Biochemist: The target is trehalose 6-phosphate phosphatase from Pectobacteriaceae: MRQPDAFPAFRLSDSAFFFDIDGTLAEICARPEEATVPRGRLSLLHALFRACDGAVGIISGRRLADIDGLLVPLLLPAAGIHGGERRRADGTIHRCEARLPAELSLRLKYWVDQHPGAFLEAKGDTAVALHYRQCPECEPEALGLASALSEDYPQWAAQPGKCVVEIKPERVNKGAALRTFMTEAPFQGRLPVFVGDDLTDEQGFDAAQALGGIGIKIGAGPTCARHRLPSVDAVGEWLSGLTTLADPPCADKAVSR

The starting minibinder is: GSDEILELIKRIEDPKIRRAWELVYEFPPDDLLDLVNQYLIVYPDQSETLRELMEAILRKLRQ

Structural biologist: Every structure and every change in binding here comes from prediction, not measurement.

Biochemist: Does binding rise with Q38R in the binder?

Structural biologist: No, it is predicted to stay flat. Q38, in helix 3, hydrogen-bonds to the backbone of target L75. Arginine keeps that bond and also reaches the backbone of target A89, while the pose shifts and binder A20 meets target V72. The extra contacts bring no clear benefit, so the starting design remains our reference.

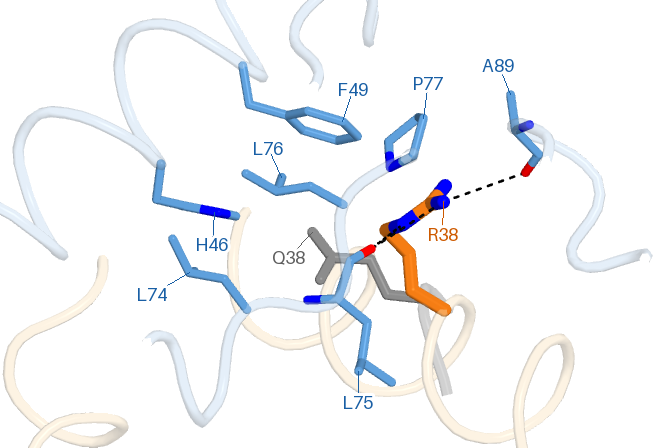
Q38R near target F49, L75 and A89, with the old side chain gray, the new one orange and target residues blue. Each close-up shows one of several predicted models, with close polar atoms joined by dashes; the text counts only contacts that most of the models share.

Biochemist: In your view, do F27D, P28F and Y39M together make the binder stick better?

Structural biologist: No, they make predicted binding worse. Binder F27, in helix 2, and P28, in the following loop, have no stable contacts. Binder Y39, in helix 3, hydrogen-bonds to the backbone of target P73 and lies against P73 and L75. Methionine lacks its ring and hydroxyl, which may matter, but the candidate cannot be placed reliably and no swap can be singled out.

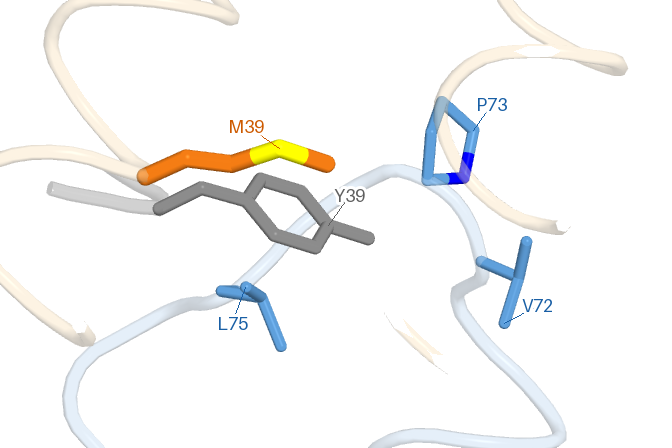
Y39M beside target V72, P73 and L75.

Biochemist: Might a candidate with P28Y and L35F bind more poorly?

Structural biologist: Yes, poorer binding is expected. L35, in the binder's helix 3, rests against target P73 and L74, whereas P28 has no lasting partner. Both swaps add aromatic bulk, but without a dependable pose the contacts cannot explain the decline.

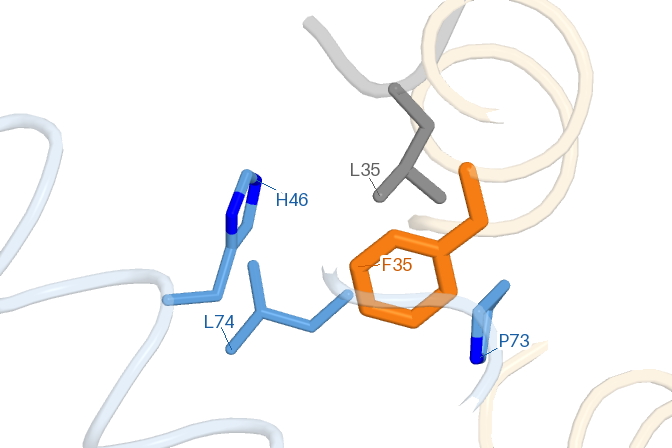
L35F beside target H46, P73 and L74.

Biochemist: Can D34E with Y39F be regarded as beneficial?

Structural biologist: No, the pair is predicted to be detrimental. Binder D34, in helix 3, touches target H46 and forms a salt bridge with target R50. Glutamate lengthens that side chain, while Y39F removes the hydroxyl that bonds to target P73. Either could hurt, and the new binding geometry is uncertain.

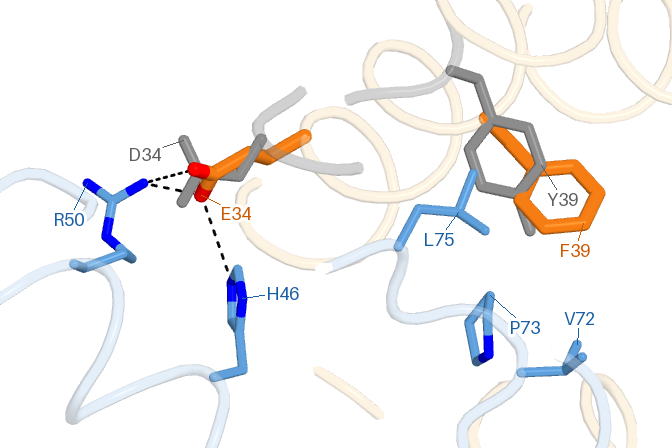
Y39F and D34E with target H46, R50, P73 and L75.

Biochemist: I'm thinking about D31N alone. Is it worth it?

Structural biologist: Probably not; binding is predicted to fall. D31, in the binder loop before helix 3, sits against target H46 and pairs with the positive charge of target R50. Asparagine is similar in size but neutral, and no convincing pose emerges, which suggests the salt bridge matters.

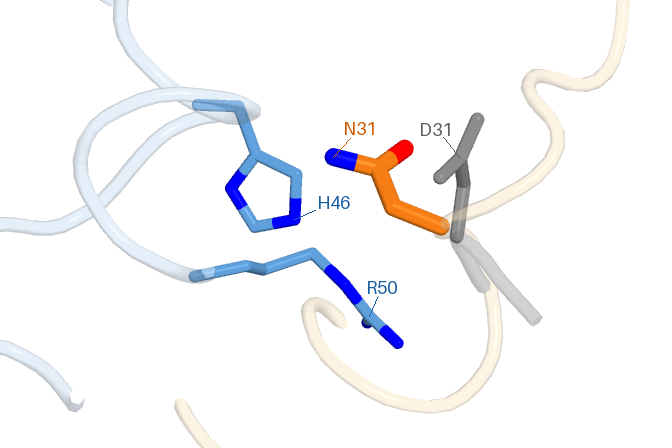
D31N beside target H46 and R50.

Biochemist: Does binding rise after D30I, L35F and I41E?

Structural biologist: No, it falls in the prediction, with no trustworthy placement. Binder loop residue D30 has no regular contact, L35 meets target P73 and L74, and I41, in helix 3, lies against target D90. A glutamate there might be repelled by the aspartate, but the swaps' effects cannot be separated.

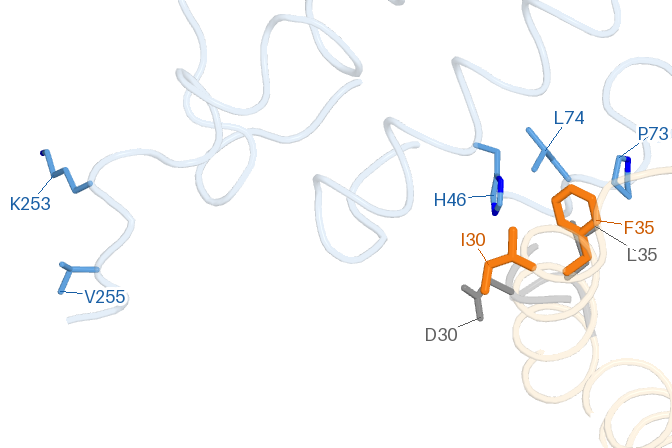
L35F and D30I with target H46, P73, L74, K253 and V255.

Biochemist: Would you say D31T with Q38E helps the binder stick?

Structural biologist: No, modelled binding worsens, and the pose is unresolved. Threonine cannot reproduce D31's salt bridge to target R50. Glutamate, unlike Q38, cannot donate a side-chain hydrogen bond to the backbone of target L75. Either loss could contribute.

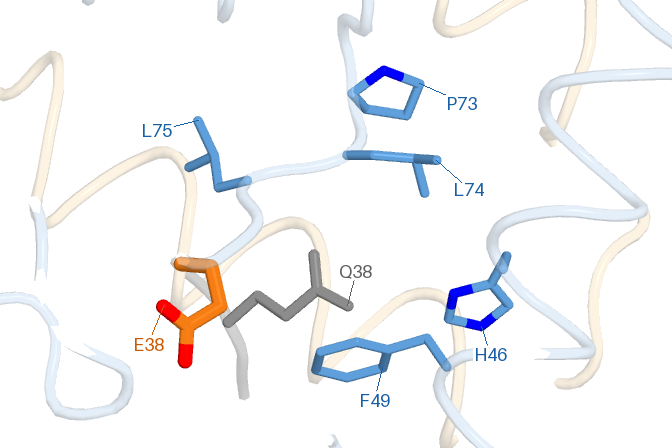
Q38E near target F49, L74 and L75.

Biochemist: Should we expect poorer binding from L35F, Q38R and M54K together?

Structural biologist: No; this candidate is predicted to bind far better and becomes the reference. F35 keeps leucine's contacts with target P73 and L74 and adds H46. R38 bonds to the backbones of target L75 and A89 and leans on F49, though it approaches the positive target R87. Position 54, in helix 4, has no stable contact before or after. Binder D34 loses its packing against target R50, as does Y39 against target P73.

The larger ring may fill the interface better, but L35F also appears in losing candidates and Q38R alone changes little, so the credit belongs to the combination.

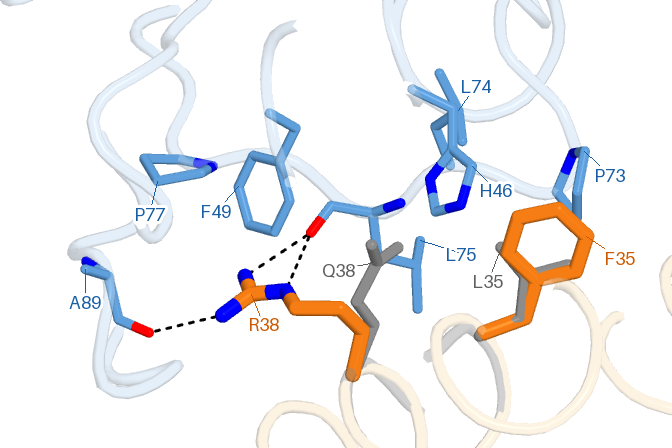
Q38R and L35F with target H46, F49, P73, L74, L75 and A89.

Biochemist: Is D34E on its own beneficial for engaging the target?

Structural biologist: No, it is computed to be detrimental. Like aspartate, E34 hydrogen-bonds to target H46 and forms a salt bridge with R50, but it no longer nestles against H46. Binder R38 also loses target F49. With charge preserved, the extra length seems to fit less well.

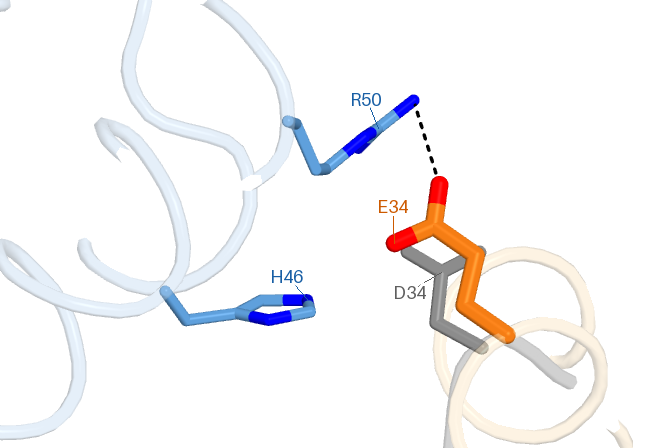
D34E beside target H46 and R50.

Biochemist: Is F27W worth making?

Structural biologist: Not for binding; little change is expected. In the reference, binder F27 lies against target R39. Tryptophan keeps that contact and extends to target S43, apparently to no advantage, so phenylalanine stays.

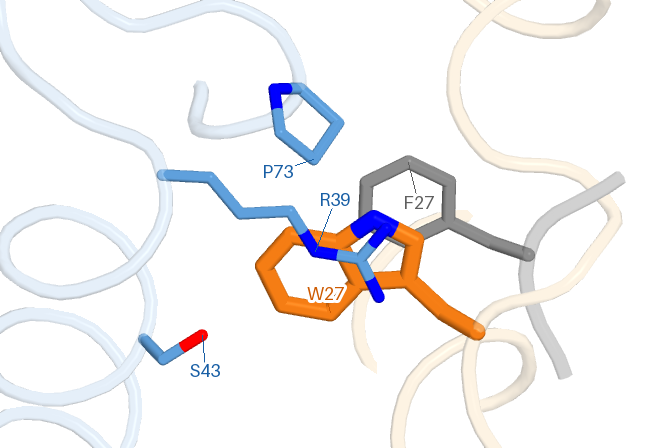
F27W near target R39, S43 and P73.

Biochemist: Does binding go up with D30Y and Y39K?

Structural biologist: No, predicted binding falls steeply, leaving no reliable pose. Binder D30 only grazes target R50, while Y39 bonds to the backbone of target P73 and covers L75. Putting a charged, flexible lysine on that nonpolar patch is a plausible cause, although D30Y may contribute.

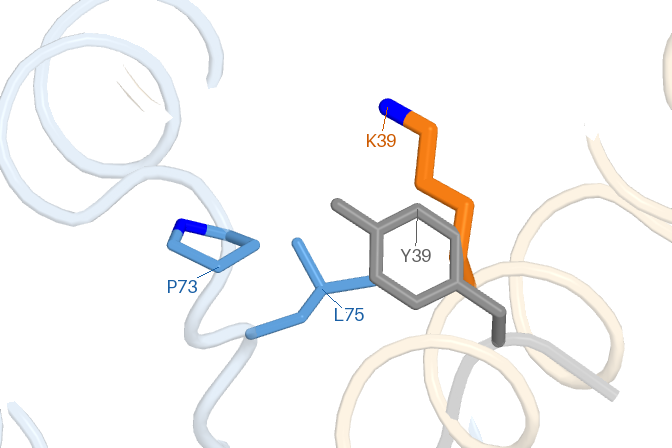
Y39K beside target P73 and L75.

Biochemist: What is your view of P28Y alone: does the binder stick better?

Structural biologist: Yes, it improves predicted binding, giving a new reference. Where proline has no steady partner, tyrosine hydrogen-bonds to target S43 and rests against S43, H46 and P73. In helix 2, binder A20 gains target P73, and L23 gains target V72 and P73. Binder D34 loses target H46, and R38 loses target F49.

The broader contact probably outweighs those losses. Context matters, too: P28Y with L35F fares poorly in the starting design, which lacks R38 and K54.

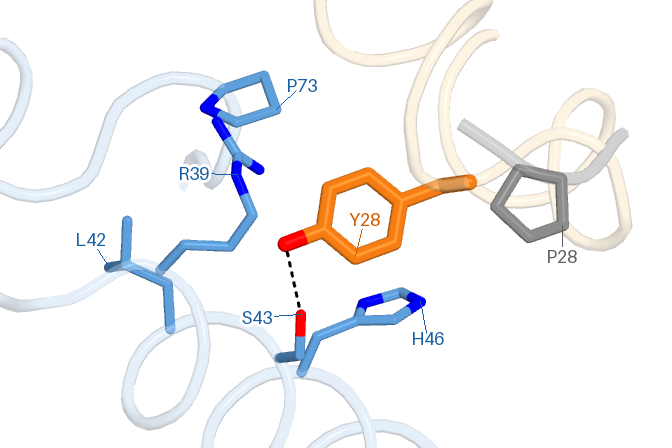
P28Y among target R39, S43, H46 and P73.

Biochemist: Might the D31E candidate bind more weakly?

Structural biologist: Yes, weaker binding is expected. Glutamate keeps the hydrogen bond to target H46 and still touches R50, but loses the salt bridge and the packing against H46. The pose shifts: binder K16, A20 and Y43 gain target G69, V72 and D68, respectively, while binder L23 and F27 lose contacts. The charge apparently needs aspartate's shorter reach.

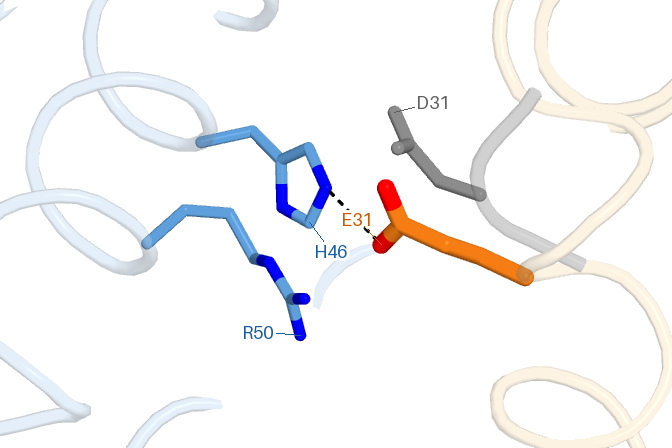
D31E beside target H46 and R50.

Biochemist: Can F27L with I41L be counted as beneficial?

Structural biologist: No, the pair is predicted to be inconsequential, and the reference stands. L27 only brushes target R39, where phenylalanine makes fuller contact, but binder E26 gains a salt bridge to that arginine, perhaps compensating. L41 meets target D90 just as isoleucine does.

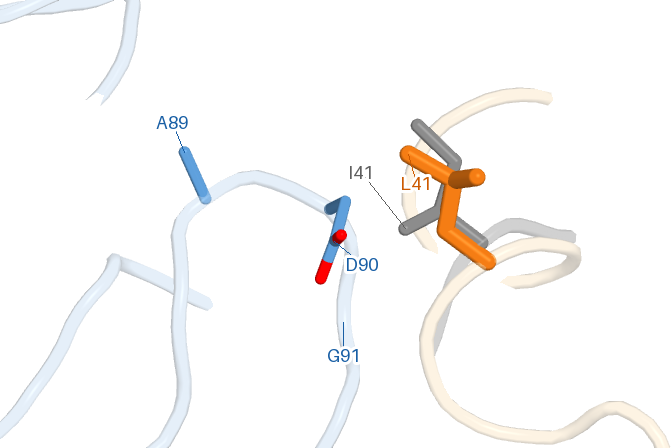
I41L near target A89, D90 and G91.

Biochemist: What about D34N? Worth it?

Structural biologist: Probably not; a large fall in binding is predicted. D34's salt bridge to target R50 disappears, and asparagine finds no lasting contact. The binder shifts, with its L23 moving from target V72 and P73 to R39, and its F27 losing R39. Binder K16 and A20 pick up target G69 and V72. The negative charge probably helps hold the binder in position.

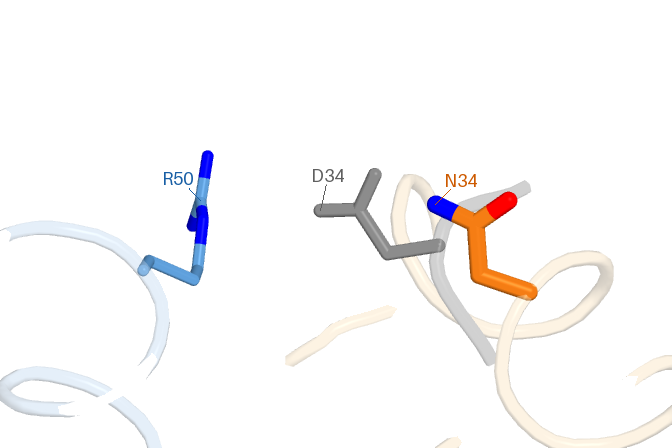
D34N beside target R50.

Biochemist: Does binding rise after L32R and R38K?

Structural biologist: Yes, it is predicted to rise, and both swaps enter the reference. Position 32, in helix 3, has no stable target contact either way. K38 keeps the backbone bond and packing at target L75, gives up the bond to target A89, and no longer puts a positive charge close to target R87. Binder L23 gains target R39 and I41 gains target G91, while Y28 loses target S43 and D31 loses its packing against target H46. Reduced repulsion could explain the gain, but neither swap is isolated.

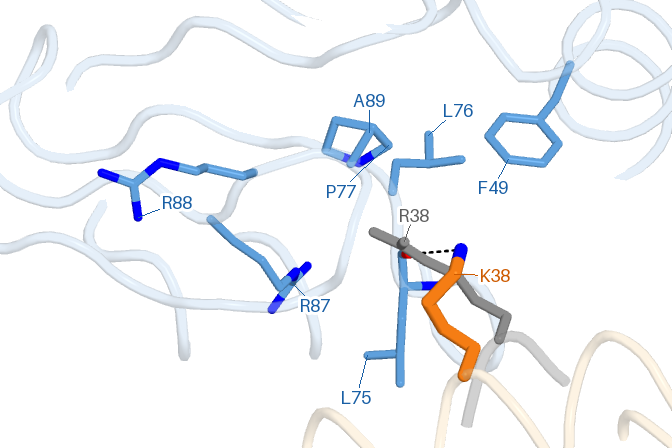
R38K near target F49, L75, R87 and A89.

Biochemist: Which design is best overall?

Structural biologist: That candidate, which is predicted to bind far better than the start, with a confidently modelled interface. It carries P28Y, L32R, L35F, Q38K and M54K: GSDEILELIKRIEDPKIRRAWELVYEFYPDDRLDFVNKYLIVYPDQSETLRELKEAILRKLRQ

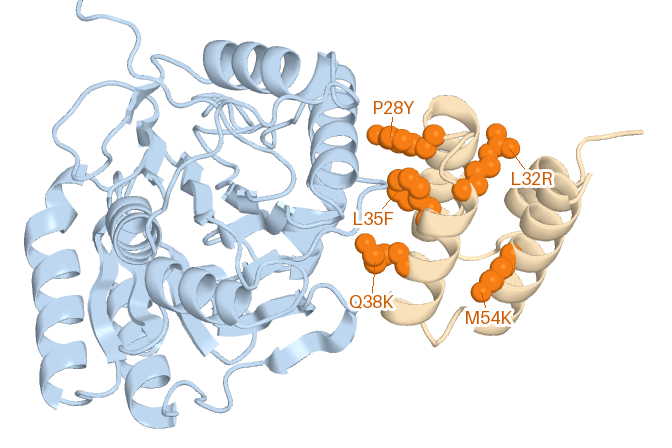
The whole final complex, with the target pale blue, the binder pale orange and side chains that differ from the start as orange spheres.

Biochemist: So what does this target want from a binder?

Structural biologist: The predictions favor nonpolar and aromatic cover over the target loop from V72 to L75. Binder A20, L23, V24, V42 and Y43 contribute, while the rings of Y28 and F35 span target P73 and H46, though they are favored only alongside the other swaps. That loop's backbone also takes hydrogen bonds from binder Y39 and K38. Lysine at 38, together with R32, is preferred to arginine, possibly because target R87 is close.

Near target R50, the predictions favor short acidic side chains at binder positions 31 and 34. D34 is not among the final model's steady contacts, yet lengthening or neutralizing either aspartate lowers predicted binding in earlier candidates. They also argue against replacing binder Y39, although it only ever changes alongside other positions. Binder positions 27 and 41 tolerate the hydrophobic alternatives tried, with no predicted gain.